The target was the transcriptional regulator WhiB, possibly a single domain of it. WhiB-family proteins are known for using conserved cysteines to hold an iron-sulfur cluster.

Target sequence: MDWRHNAVCREEDPELFFPIGNTGPALLQIEEAKAVCRRCPVQEQCLQWALESGQDSGVWGGMSEDERRAMKRRAARNRARKATA

The site combined several kinds of surface. Arg4 and Arg10 supplied positive charge near His5. Glu11, Glu12, Asp13 and Glu15 formed an acidic stretch beside Pro14, and Asp56 and Glu65 added negative charge further along. Phe18, Ile20, Trp49 and Trp60 offered greasy or aromatic surface.

The binder was a 93-residue miniprotein that met this site with strands 2, 3 and 4 and with helix 1.

Starting binder sequence: MEYFEVIIDVRHKGEIREFTFSAEVEIKKESEEDYLVMANIREVDKNGRITRMAFMTSAKSEDDAVRKGKYYSRRIAERFLLKKYGNIIFLNQ

Modelled complex:
């Protein structure tokens, strides 16, 4: 809650952070959204909140939804390796 | 805190489908012409799977904040459906 007060993305069109697809124009939109997140003073808090709350959609804290999904899959795979080691 | 449903009727693969999202919009006045709008949007599908979306934005008045909360809740739900299903025709406004 407190971190949202300082988030720079609140001055952007909210739809900027919800690209559709994974091709040409959508890739450019994702990079534009990430650029906004990179200059946000609360980028890390934003990303942490999105991961903890389980946000399924959108660019949060500089990370796309596909990247967050891939991160979760890597974490689950690593836990499985540790359990067998 | 504003609570409402976003009901979206679509045509998908020749069939009419209805999607219902629950929206929770919190509005905080930060100054005379600066309101923070924070929204959480949820859908529960037929298998009980919960999909979570959110947005934040700024508004110039409480009325503007309520309007933006409702408007973007629908827009973001629509973008989610487009990304998930692809061939969708929205039937309501």
């Amino acid at each position: 809650m407190d971190w949202r007060h300082n988030a720079v993305c609140r001055e952007e069109d909210p739809e900027l952070f919800f690209p559709i697809g994974n091709t040409g124009p959508a890739l450019l939109q994702i990079e534009e959204a990430k650029a906004v997140c990179r200059r946000c003073p609360v980028q890390e808090q934003c990303l942490q909140w999105a991961l903890e709350s389980g946000q399924d959609s959108g660019v949060w804290g500089g990370m796309s939804e596909d990247e967050r999904r891939a991160m979760k899959r890597r974490a689950a795979r690593n836990r499985a390796r540790k359990a067998t080691a | 805190m504003e609570y409402f449903e976003v009901i979206i009727d679509v045509r998908h693969k020749g069939e009419i489908r209805e999607f219902t999202f629950s929206a929770e919009v919190e509005i905080k006045k930060e100054s005379e012409e600066d309101y923070l709008v924070m929204a959480n949007i949820r859908e529960v599908d037929k298998n009980g799977r919960i999909t979570r979306m959110a947005f934040m934005t700024s508004a110039k008045s409480e009325d503007d904040a309520v309007r933006k909360g409702k408007y973007y809740s629908r827009r973001i739900a629509e973008r989610f459906l487009l990304k998930k299903y692809g061939n969708i025709i929205f039937l309501n406004q």

No binding was measured for anything described here; the structures and the effects of the changes alike are predictions. Each step was compared with the current lead, which at first was the starting binder.

## Step 1: Arg79Asn

Binder Arg79, on helix 1, lay against target Glu15, Phe18 and Ile20. It formed a salt bridge with Glu15, and its side chain hydrogen-bonded to the backbone of Phe18. The change put a shorter, uncharged side chain there.

The Arg79Asn variant was predicted to bind the target as well as the current lead, which stayed in place. Asn79 kept only the contact with Ile20. Binder Arg75 also paired with Glu15, which may have made the charge at 79 partly redundant.

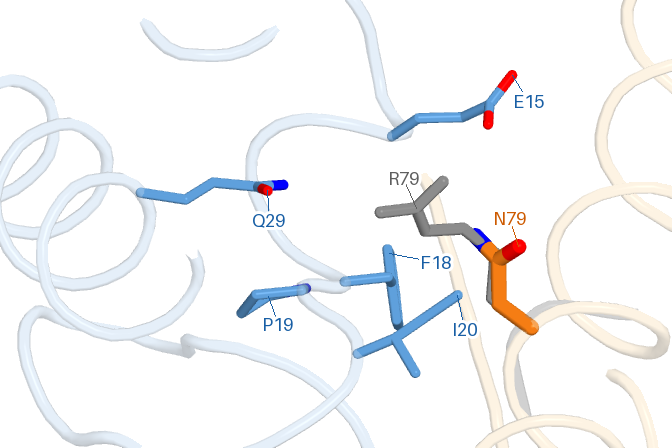
Close-up of Arg79Asn, with the old side chain in gray, the new one in orange and target residues Glu15, Phe18, Pro19, Ile20 and Gln29 in blue. These views use one predicted model apiece and draw its polar contacts as dashes; the text counts only contacts that most of the models share.

## Step 2: Asp34Tyr + Arg52Asn

Asp34, on strand 3, formed a salt bridge with target Arg10. Arg52, on strand 4, held target Asp56 through its own backbone. The changes placed a large aromatic residue at 34 and a shorter, neutral one at 52.

For the Asp34Tyr + Arg52Asn variant, predicted target affinity versus the current lead was lower, so neither change was kept. Asn52 retained the backbone hydrogen bonds to Asp56. Tyr34 lay against Arg10 and hydrogen-bonded to Arg10 and Glu11, but binder Ser58 lost its side-chain hydrogen bond to Arg10. The bulk of Tyr34 may have disturbed that neighboring contact, although the pair was not separated.

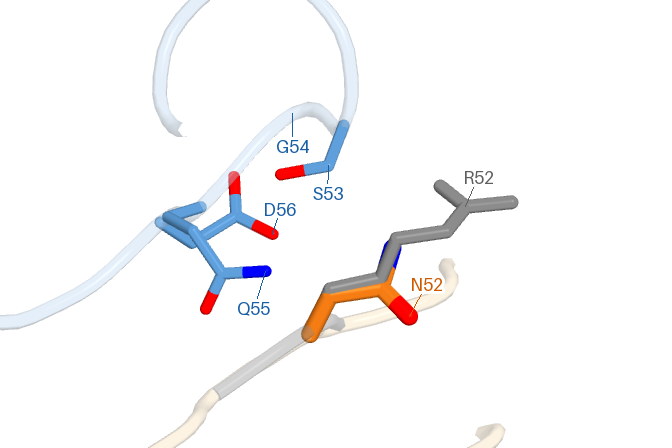
Close-up of Arg52Asn, with target residues Ser53, Gly54, Gln55 and Asp56.

## Step 3: Ala54Glu + Lys83Asn

Ala54, on strand 4, sat against target Trp49 and Trp60, and its backbone hydrogen-bonded to Gln55. Lys83, on helix 1, paired with target Glu65. One change introduced a negative charge; the other removed a positive one.

The Ala54Glu + Lys83Asn variant was likely to bind the target less avidly than the current lead, by prediction, and was set aside. Glu54 kept the old contacts and gained a salt bridge with Arg4. Asn83 reached the backbone of Pro19 and Gly21 and touched Ile20, but no longer paired with Glu65. Losing that charge pair may have mattered, though the two changes came together.

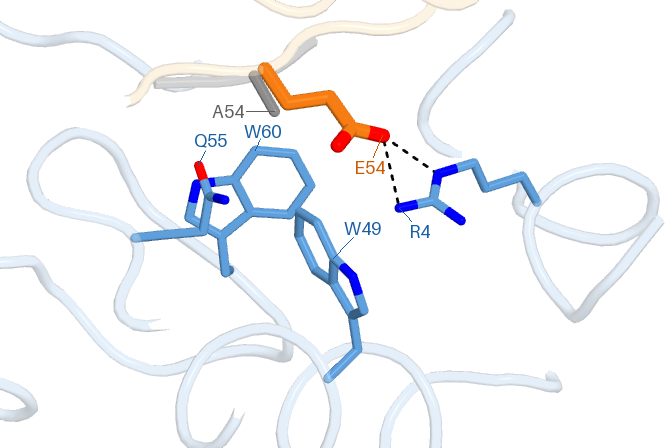
Close-up of Ala54Glu, with target residues Arg4, Trp49, Gln55 and Trp60.

## Step 4: Thr57Ser

Thr57, on strand 4, was at the edge of the contact, with only light touches to target Arg10, Glu12 and Pro14. Serine kept the hydroxyl group but removed a methyl group.

The Thr57Ser variant was predicted to bind the target as well as the current lead, which was unchanged. Ser57 still grazed Arg10 and Pro14 but no longer reached Glu12. The small difference in size probably explains the small effect.

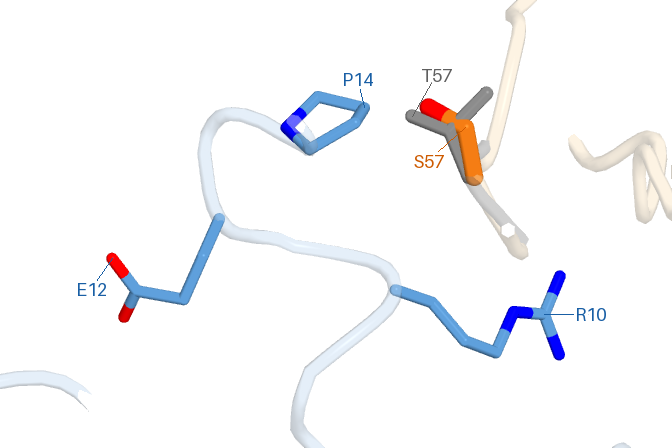
Close-up of Thr57Ser, with target residues Arg10, Glu12 and Pro14.

## Step 5: Asp34Ile + Tyr72Leu

Asp34 again began in its salt bridge with target Arg10. Tyr72, on helix 1, rested against target Pro14 and Glu15. Both replacements were nonpolar, and the second removed an aromatic ring.

For the Asp34Ile + Tyr72Leu variant, predicted target affinity versus the current lead was lower, and the lead stood. Ile34 made only slight contact with Arg10. Leu72 kept Pro14 but lost Glu15, and binder Phe55 also came away from Pro14. Loss of the aromatic surface at 72 is one plausible cause, but the share due to each change is unknown.

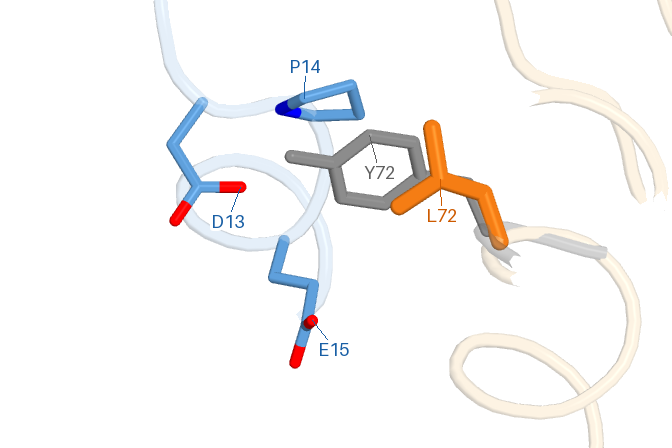
Close-up of Tyr72Leu, with target residues Asp13, Pro14 and Glu15.

## Step 6: Glu30Lys + Arg79Tyr

Glu30, on strand 2, touched and hydrogen-bonded to target His5 and formed a salt bridge with Arg10. Arg79 had the contacts with Glu15, Phe18 and Ile20 described earlier. The first change reversed a charge, and the second exchanged a charge for an aromatic ring.

The Glu30Lys + Arg79Tyr variant was likely to bind the target less avidly than the current lead, according to the prediction, and was not carried forward. Tyr79 met Phe18, Pro19, Ile20 and Ser57 and formed hydrogen bonds with Glu65 and the backbone of Pro19. Lys30 kept only its contact with His5. A positive charge facing Arg10 was probably unfavorable, although the changes were not tested apart.

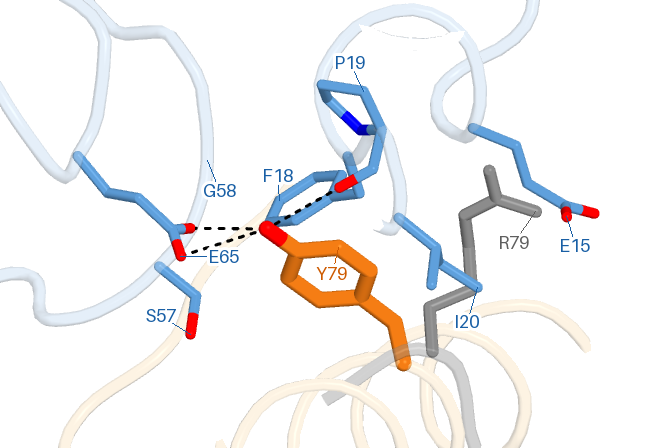
Close-up of Arg79Tyr, with target residues Glu15, Phe18, Pro19, Ile20, Ser57, Gly58 and Glu65.

## Step 7: Glu26Pro + Arg79Lys

Glu26, on strand 2, had no lasting contact with the target. Arg79 still bridged to Glu15 and lay along Phe18 and Ile20. Lysine preserved its positive charge.

The Glu26Pro + Arg79Lys variant was predicted to bind the target as well as the current lead, which remained. Pro26 also stayed clear of the target. Lys79 kept the salt bridge and the contacts with Glu15, Phe18 and Ile20, losing only the hydrogen bond to the backbone of Phe18. The conserved charge fits the unchanged prediction.

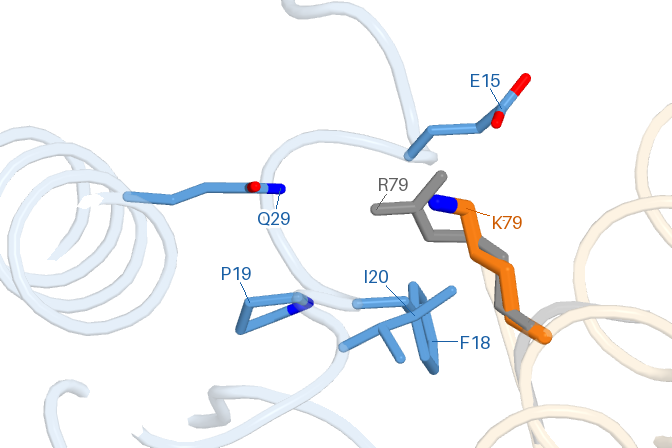
Close-up of Arg79Lys, with target residues Glu15, Phe18, Pro19, Ile20 and Gln29.

## Step 8: Ile50Leu + Tyr72Arg

Ile50, on strand 4, only brushed target Asp56. Tyr72 rested against Pro14 and Glu15. The first change was subtle, while the second set a positive charge beside the acidic stretch.

For the Ile50Leu + Tyr72Arg variant, predicted target affinity versus the current lead was lower, and both changes were dropped. Leu50 touched Asp56 as lightly as before. Arg72 formed salt bridges with Asp13 and Glu15 and still met Pro14. These added contacts do not explain the decline; the lost aromatic ring may have been worth more.

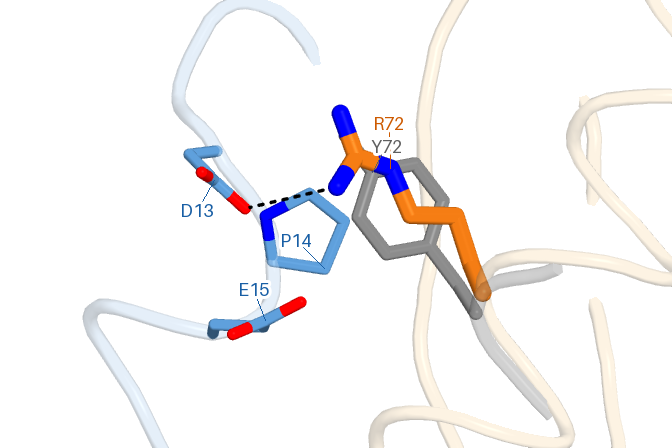
Close-up of Tyr72Arg, with target residues Asp13, Pro14 and Glu15.

## Step 9: Met53Phe + Tyr72Asp

Met53, on strand 4, lightly touched target Gln55 and Ser57. Tyr72 held its place against Pro14 and Glu15. The changes enlarged residue 53 and put a negative charge at 72.

The Met53Phe + Tyr72Asp variant was likely to bind the target far less avidly than the current lead, as modelled, and the lead was retained. Phe53 added only a slight touch to Phe18. Asp72 kept Pro14 but lost Glu15, and binder Met56 lost Cys9. A negative charge near Asp13 and Glu15 was probably unfavorable, though Met53Phe may also have contributed.

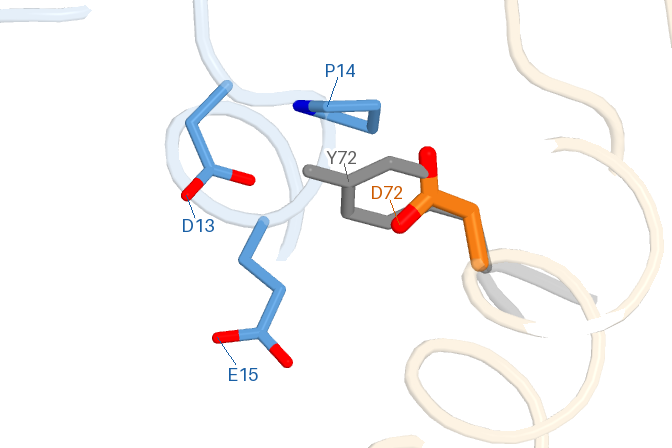
Close-up of Tyr72Asp, with target residues Asp13, Pro14 and Glu15.

## Step 10: Glu30Ala + Leu36Tyr

Glu30 contacted His5 and paired with Arg10. Leu36, on strand 3, lay against target Arg4 and Arg10. Here the first side chain was cut short and the second became larger and aromatic.

The Glu30Ala + Leu36Tyr variant was predicted to bind the target less tightly than the current lead, which was left as it was. Ala30 made no lasting contact, while Tyr36 met His5 and Arg10 but gave up Arg4. Nearby, Met38 gained Trp49, and Met56 lost Ala7 and Cys9. Alanine was probably too short to replace the contacts of Glu30, but the cost of each change cannot be assigned.

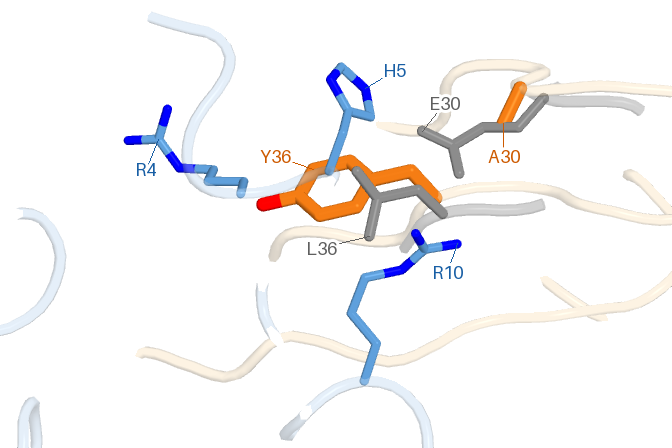
Close-up of Glu30Ala and Leu36Tyr, with target residues Arg4, His5 and Arg10.

## Step 11: Met1Pro

Met1 lay in the loop at the start of the binder, without lasting contact with the target. Proline replaced its flexible side chain with a compact ring.

For the Met1Pro variant, predicted target affinity versus the current lead was higher. Met1Pro was carried forward, and the variant became the current lead. Pro1 made no lasting contact either, so the contacts leave the gain unexplained.

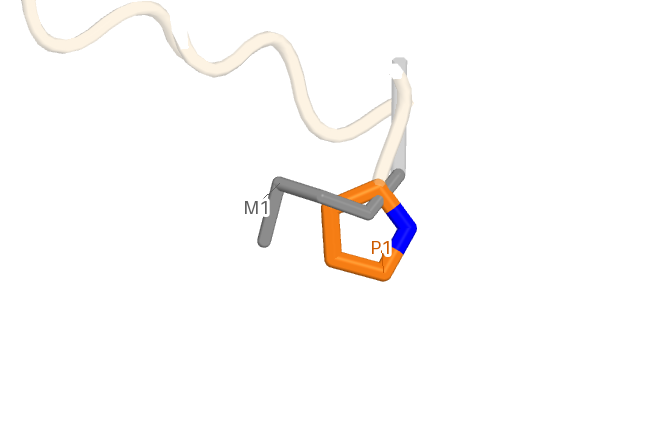
Close-up of Met1Pro, where no target residue is close enough to be drawn.

## Step 12: Asp34Glu + Arg75Met

Asp34 was paired with target Arg10, and Arg75, on helix 1, with target Glu15. Glutamate lengthened the first side chain without altering its charge; methionine removed the charge of the second.

The Asp34Glu + Arg75Met variant was likely to bind the target about as avidly as the current lead, by prediction, and the lead did not change. Glu34 preserved the salt bridge with Arg10, and Met75 still touched Glu15. Phe55 moved from Pro14 to Phe18, Thr57 gained Pro14, Met53 gained Ser57, Met56 lost Cys9 and Tyr72 lost Glu15. The charge retained at 34 may have helped to hold the prediction level.

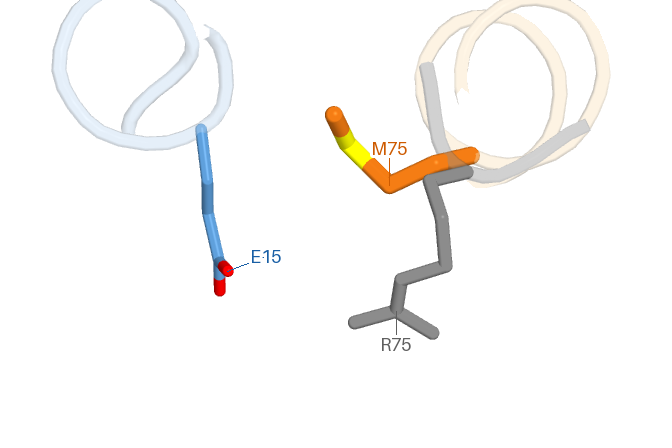
Close-up of Arg75Met, with target residue Glu15.

## Step 13: Met53Gly + Tyr72Leu

Met53 made light contact with Gln55 and Ser57, and Tyr72 covered Pro14 and Glu15. Glycine removed the side chain at 53, while leucine removed the ring at 72.

The Met53Gly + Tyr72Leu variant was predicted to bind the target much less tightly than the current lead, so both changes were discarded. Gly53 only grazed Gln55, and Leu72 kept Pro14 alone. Thr51 and Arg52 lost their contacts with Asp56, although the backbone of Arg52 gained a hydrogen bond to Ser57. The lost polar contacts with Asp56 may account for part of the large drop, without showing which change caused it.

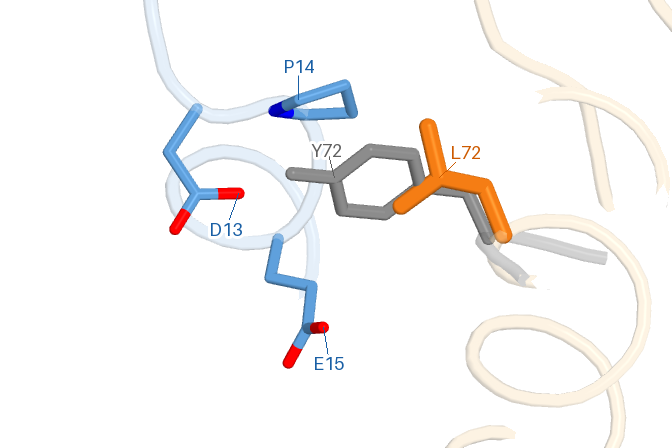
Close-up of Tyr72Leu, with target residues Asp13, Pro14 and Glu15.

## Step 14: Arg52Lys

Arg52 held target Asp56 through its backbone. Lysine preserved the positive charge on a different side chain.

For the Arg52Lys variant, predicted target affinity versus the current lead was similar, and the lead was kept. The backbone bonds to Asp56 survived. The side chain of Lys52 also touched Gln55 and hydrogen-bonded to the backbone of Ser53. Keeping both the charge and the backbone contacts probably made the exchange neutral.

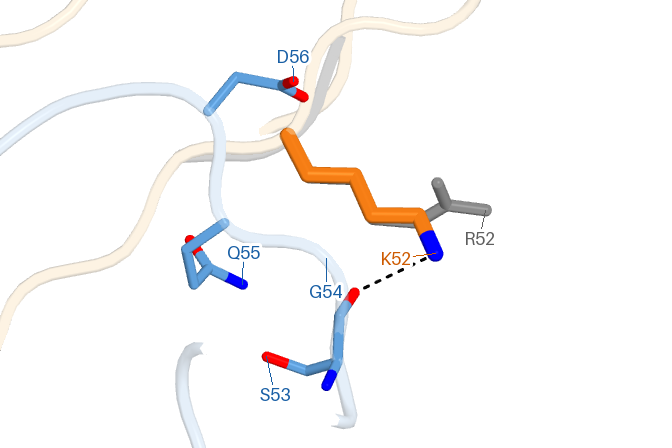
Close-up of Arg52Lys, with target residues Ser53, Gly54, Gln55 and Asp56.

## Step 15: Ser58Lys + Lys83Glu

Ser58, on strand 4, hydrogen-bonded to target Arg10 through both backbone and side chain. Lys83 formed its salt bridge with Glu65. The changes added a positive charge at 58 and reversed the one at 83.

The Ser58Lys + Lys83Glu variant was likely to bind the target less avidly than the current lead, as computed, and was not adopted. Lys58 paired with Glu11 but lost the bonds to Arg10. Glu83 touched Ile20 and reached the backbone of Gly21, yet lay near the equally negative Glu65. Arg79 also lost Glu15. Repulsion at Glu65 is a likely contributor, though not an isolated one.

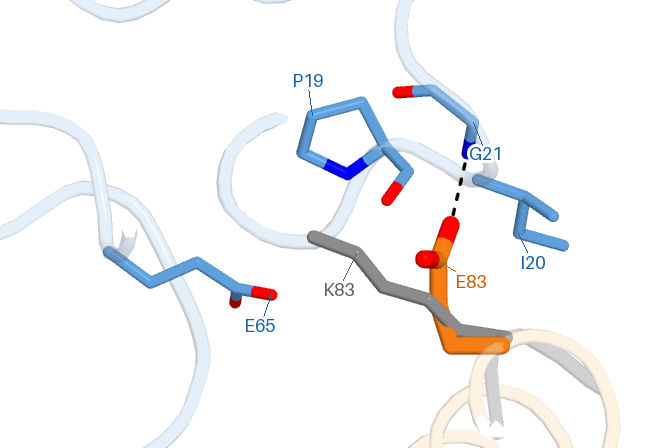
Close-up of Lys83Glu, with target residues Pro19, Ile20, Gly21 and Glu65.

## Step 16: Glu30Tyr

Glu30 touched His5, hydrogen-bonded to it and paired with Arg10. Tyrosine replaced the charge with a large aromatic side chain.

The Glu30Tyr variant was predicted to bind the target as well as the current lead, which held its place. Tyr30 still lay against His5 but lost the salt bridge with Arg10. Elsewhere, the backbone of Tyr35 gained a hydrogen bond to Arg10, and Thr57 met Pro14. Tyrosine's size probably let it keep His5 covered.

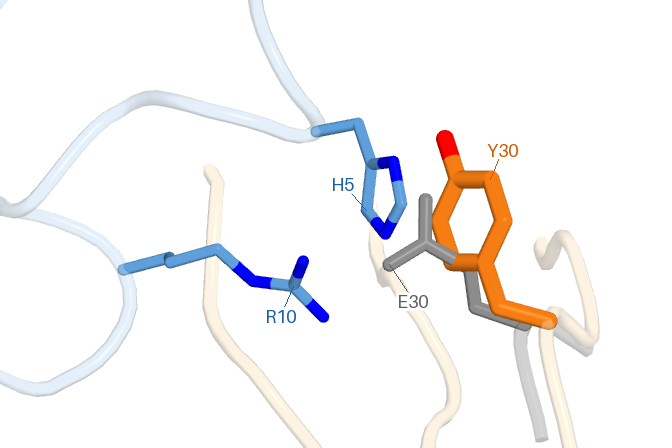
Close-up of Glu30Tyr, with target residues His5 and Arg10.

## Step 17: Asp34Ser + Thr57Val

Asp34 formed its salt bridge with Arg10, and Thr57 lightly touched Arg10, Glu12 and Pro14. Serine was smaller and uncharged, while valine exchanged a hydroxyl group for a methyl group.

For the Asp34Ser + Thr57Val variant, predicted target affinity versus the current lead was higher. Both changes were carried forward alongside Met1Pro, giving a new current lead. Ser34 only skimmed Arg10, but Val57 settled against Pro14. Met56 gained Arg10 and lost Ala7. The nonpolar match between Val57 and Pro14 may have helped, although the pair does not show which change mattered.

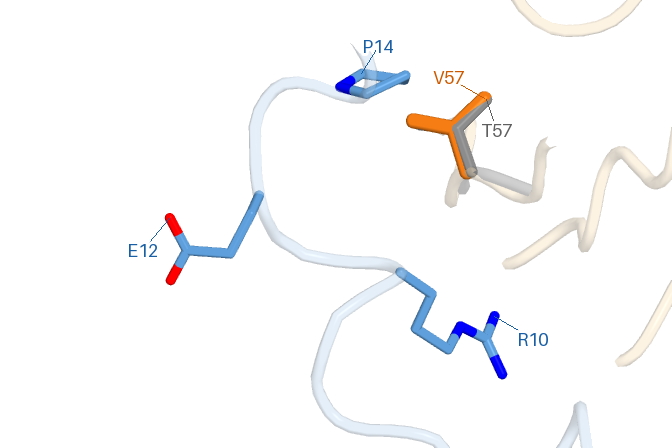
Close-up of Thr57Val, with target residues Arg10, Glu12 and Pro14.

## Step 18: Ile16Thr

Ile16, on strand 2, had no lasting contact with the target. Threonine was similar in shape but more polar.

The Ile16Thr variant was likely to bind the target about as avidly as the current lead, according to the prediction, and was not carried forward. Thr16 remained away from the target, consistent with the lack of effect.

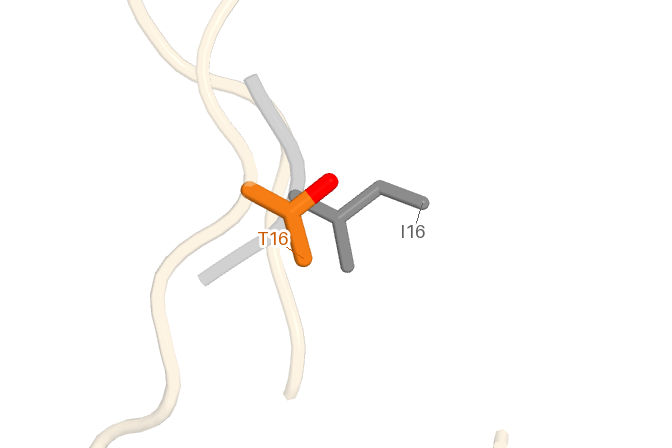
Close-up of Ile16Thr, where no target residue is close enough to be drawn.

## The final binder

The overall best design was the starting binder with Met1Pro, Asp34Ser and Thr57Val. It was predicted to bind more tightly than the starting binder, through a confidently modelled interface.

Final binder sequence: PEYFEVIIDVRHKGEIREFTFSAEVEIKKESEESYLVMANIREVDKNGRITRMAFMVSAKSEDDAVRKGKYYSRRIAERFLLKKYGNIIFLNQ

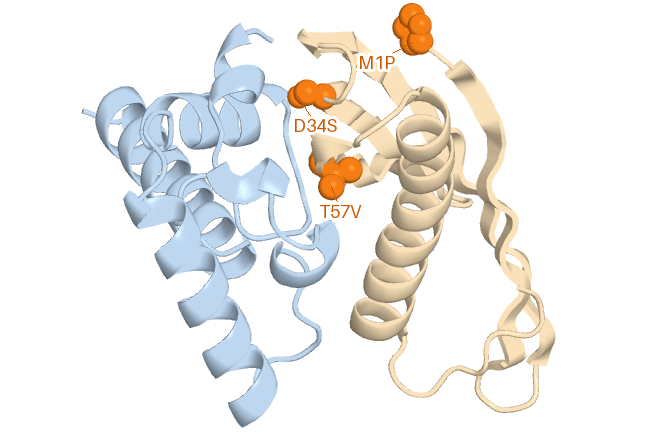
The whole final complex, with the target in pale blue, the binder in pale orange and the side chains that differ from the start shown as orange spheres.

## What this target wanted from a binder

The predictions favored a strand 4 that kept its backbone bonds to Asp56 and Arg10. At 52, lysine served as well as arginine. At 57, valine against Pro14 appeared in a better pair, whereas serine alone was neutral. Small Ala54 fitted beside Trp49 and Trp60; glutamate there was tried only in a pair that fell.

On helix 1, the predictions favored keeping Tyr72 against Pro14 and Glu15. Leucine, arginine and aspartate all accompanied declines, but always with a second change. A positive charge at 83 suited Glu65, since asparagine and glutamate both appeared in weaker pairs. Position 79 was more tolerant: asparagine alone was neutral, as was lysine in a pair.

Near Arg10, position 30 accepted glutamate or tyrosine, while lysine and alanine occurred in weaker pairs. At 34, a salt bridge did not appear essential: serine was part of a better pair and glutamate of a neutral one, while bulky tyrosine and isoleucine accompanied declines. Leu36 and Met56 supplied nonpolar contact around Arg4 and Arg10.

The main things to avoid were negative charge beside Glu65 or the Asp13 to Glu15 stretch, and positive charge at 30 facing Arg10. New contacts alone were a poor guide, as Tyr72Arg showed, and the gain from Met1Pro came without any.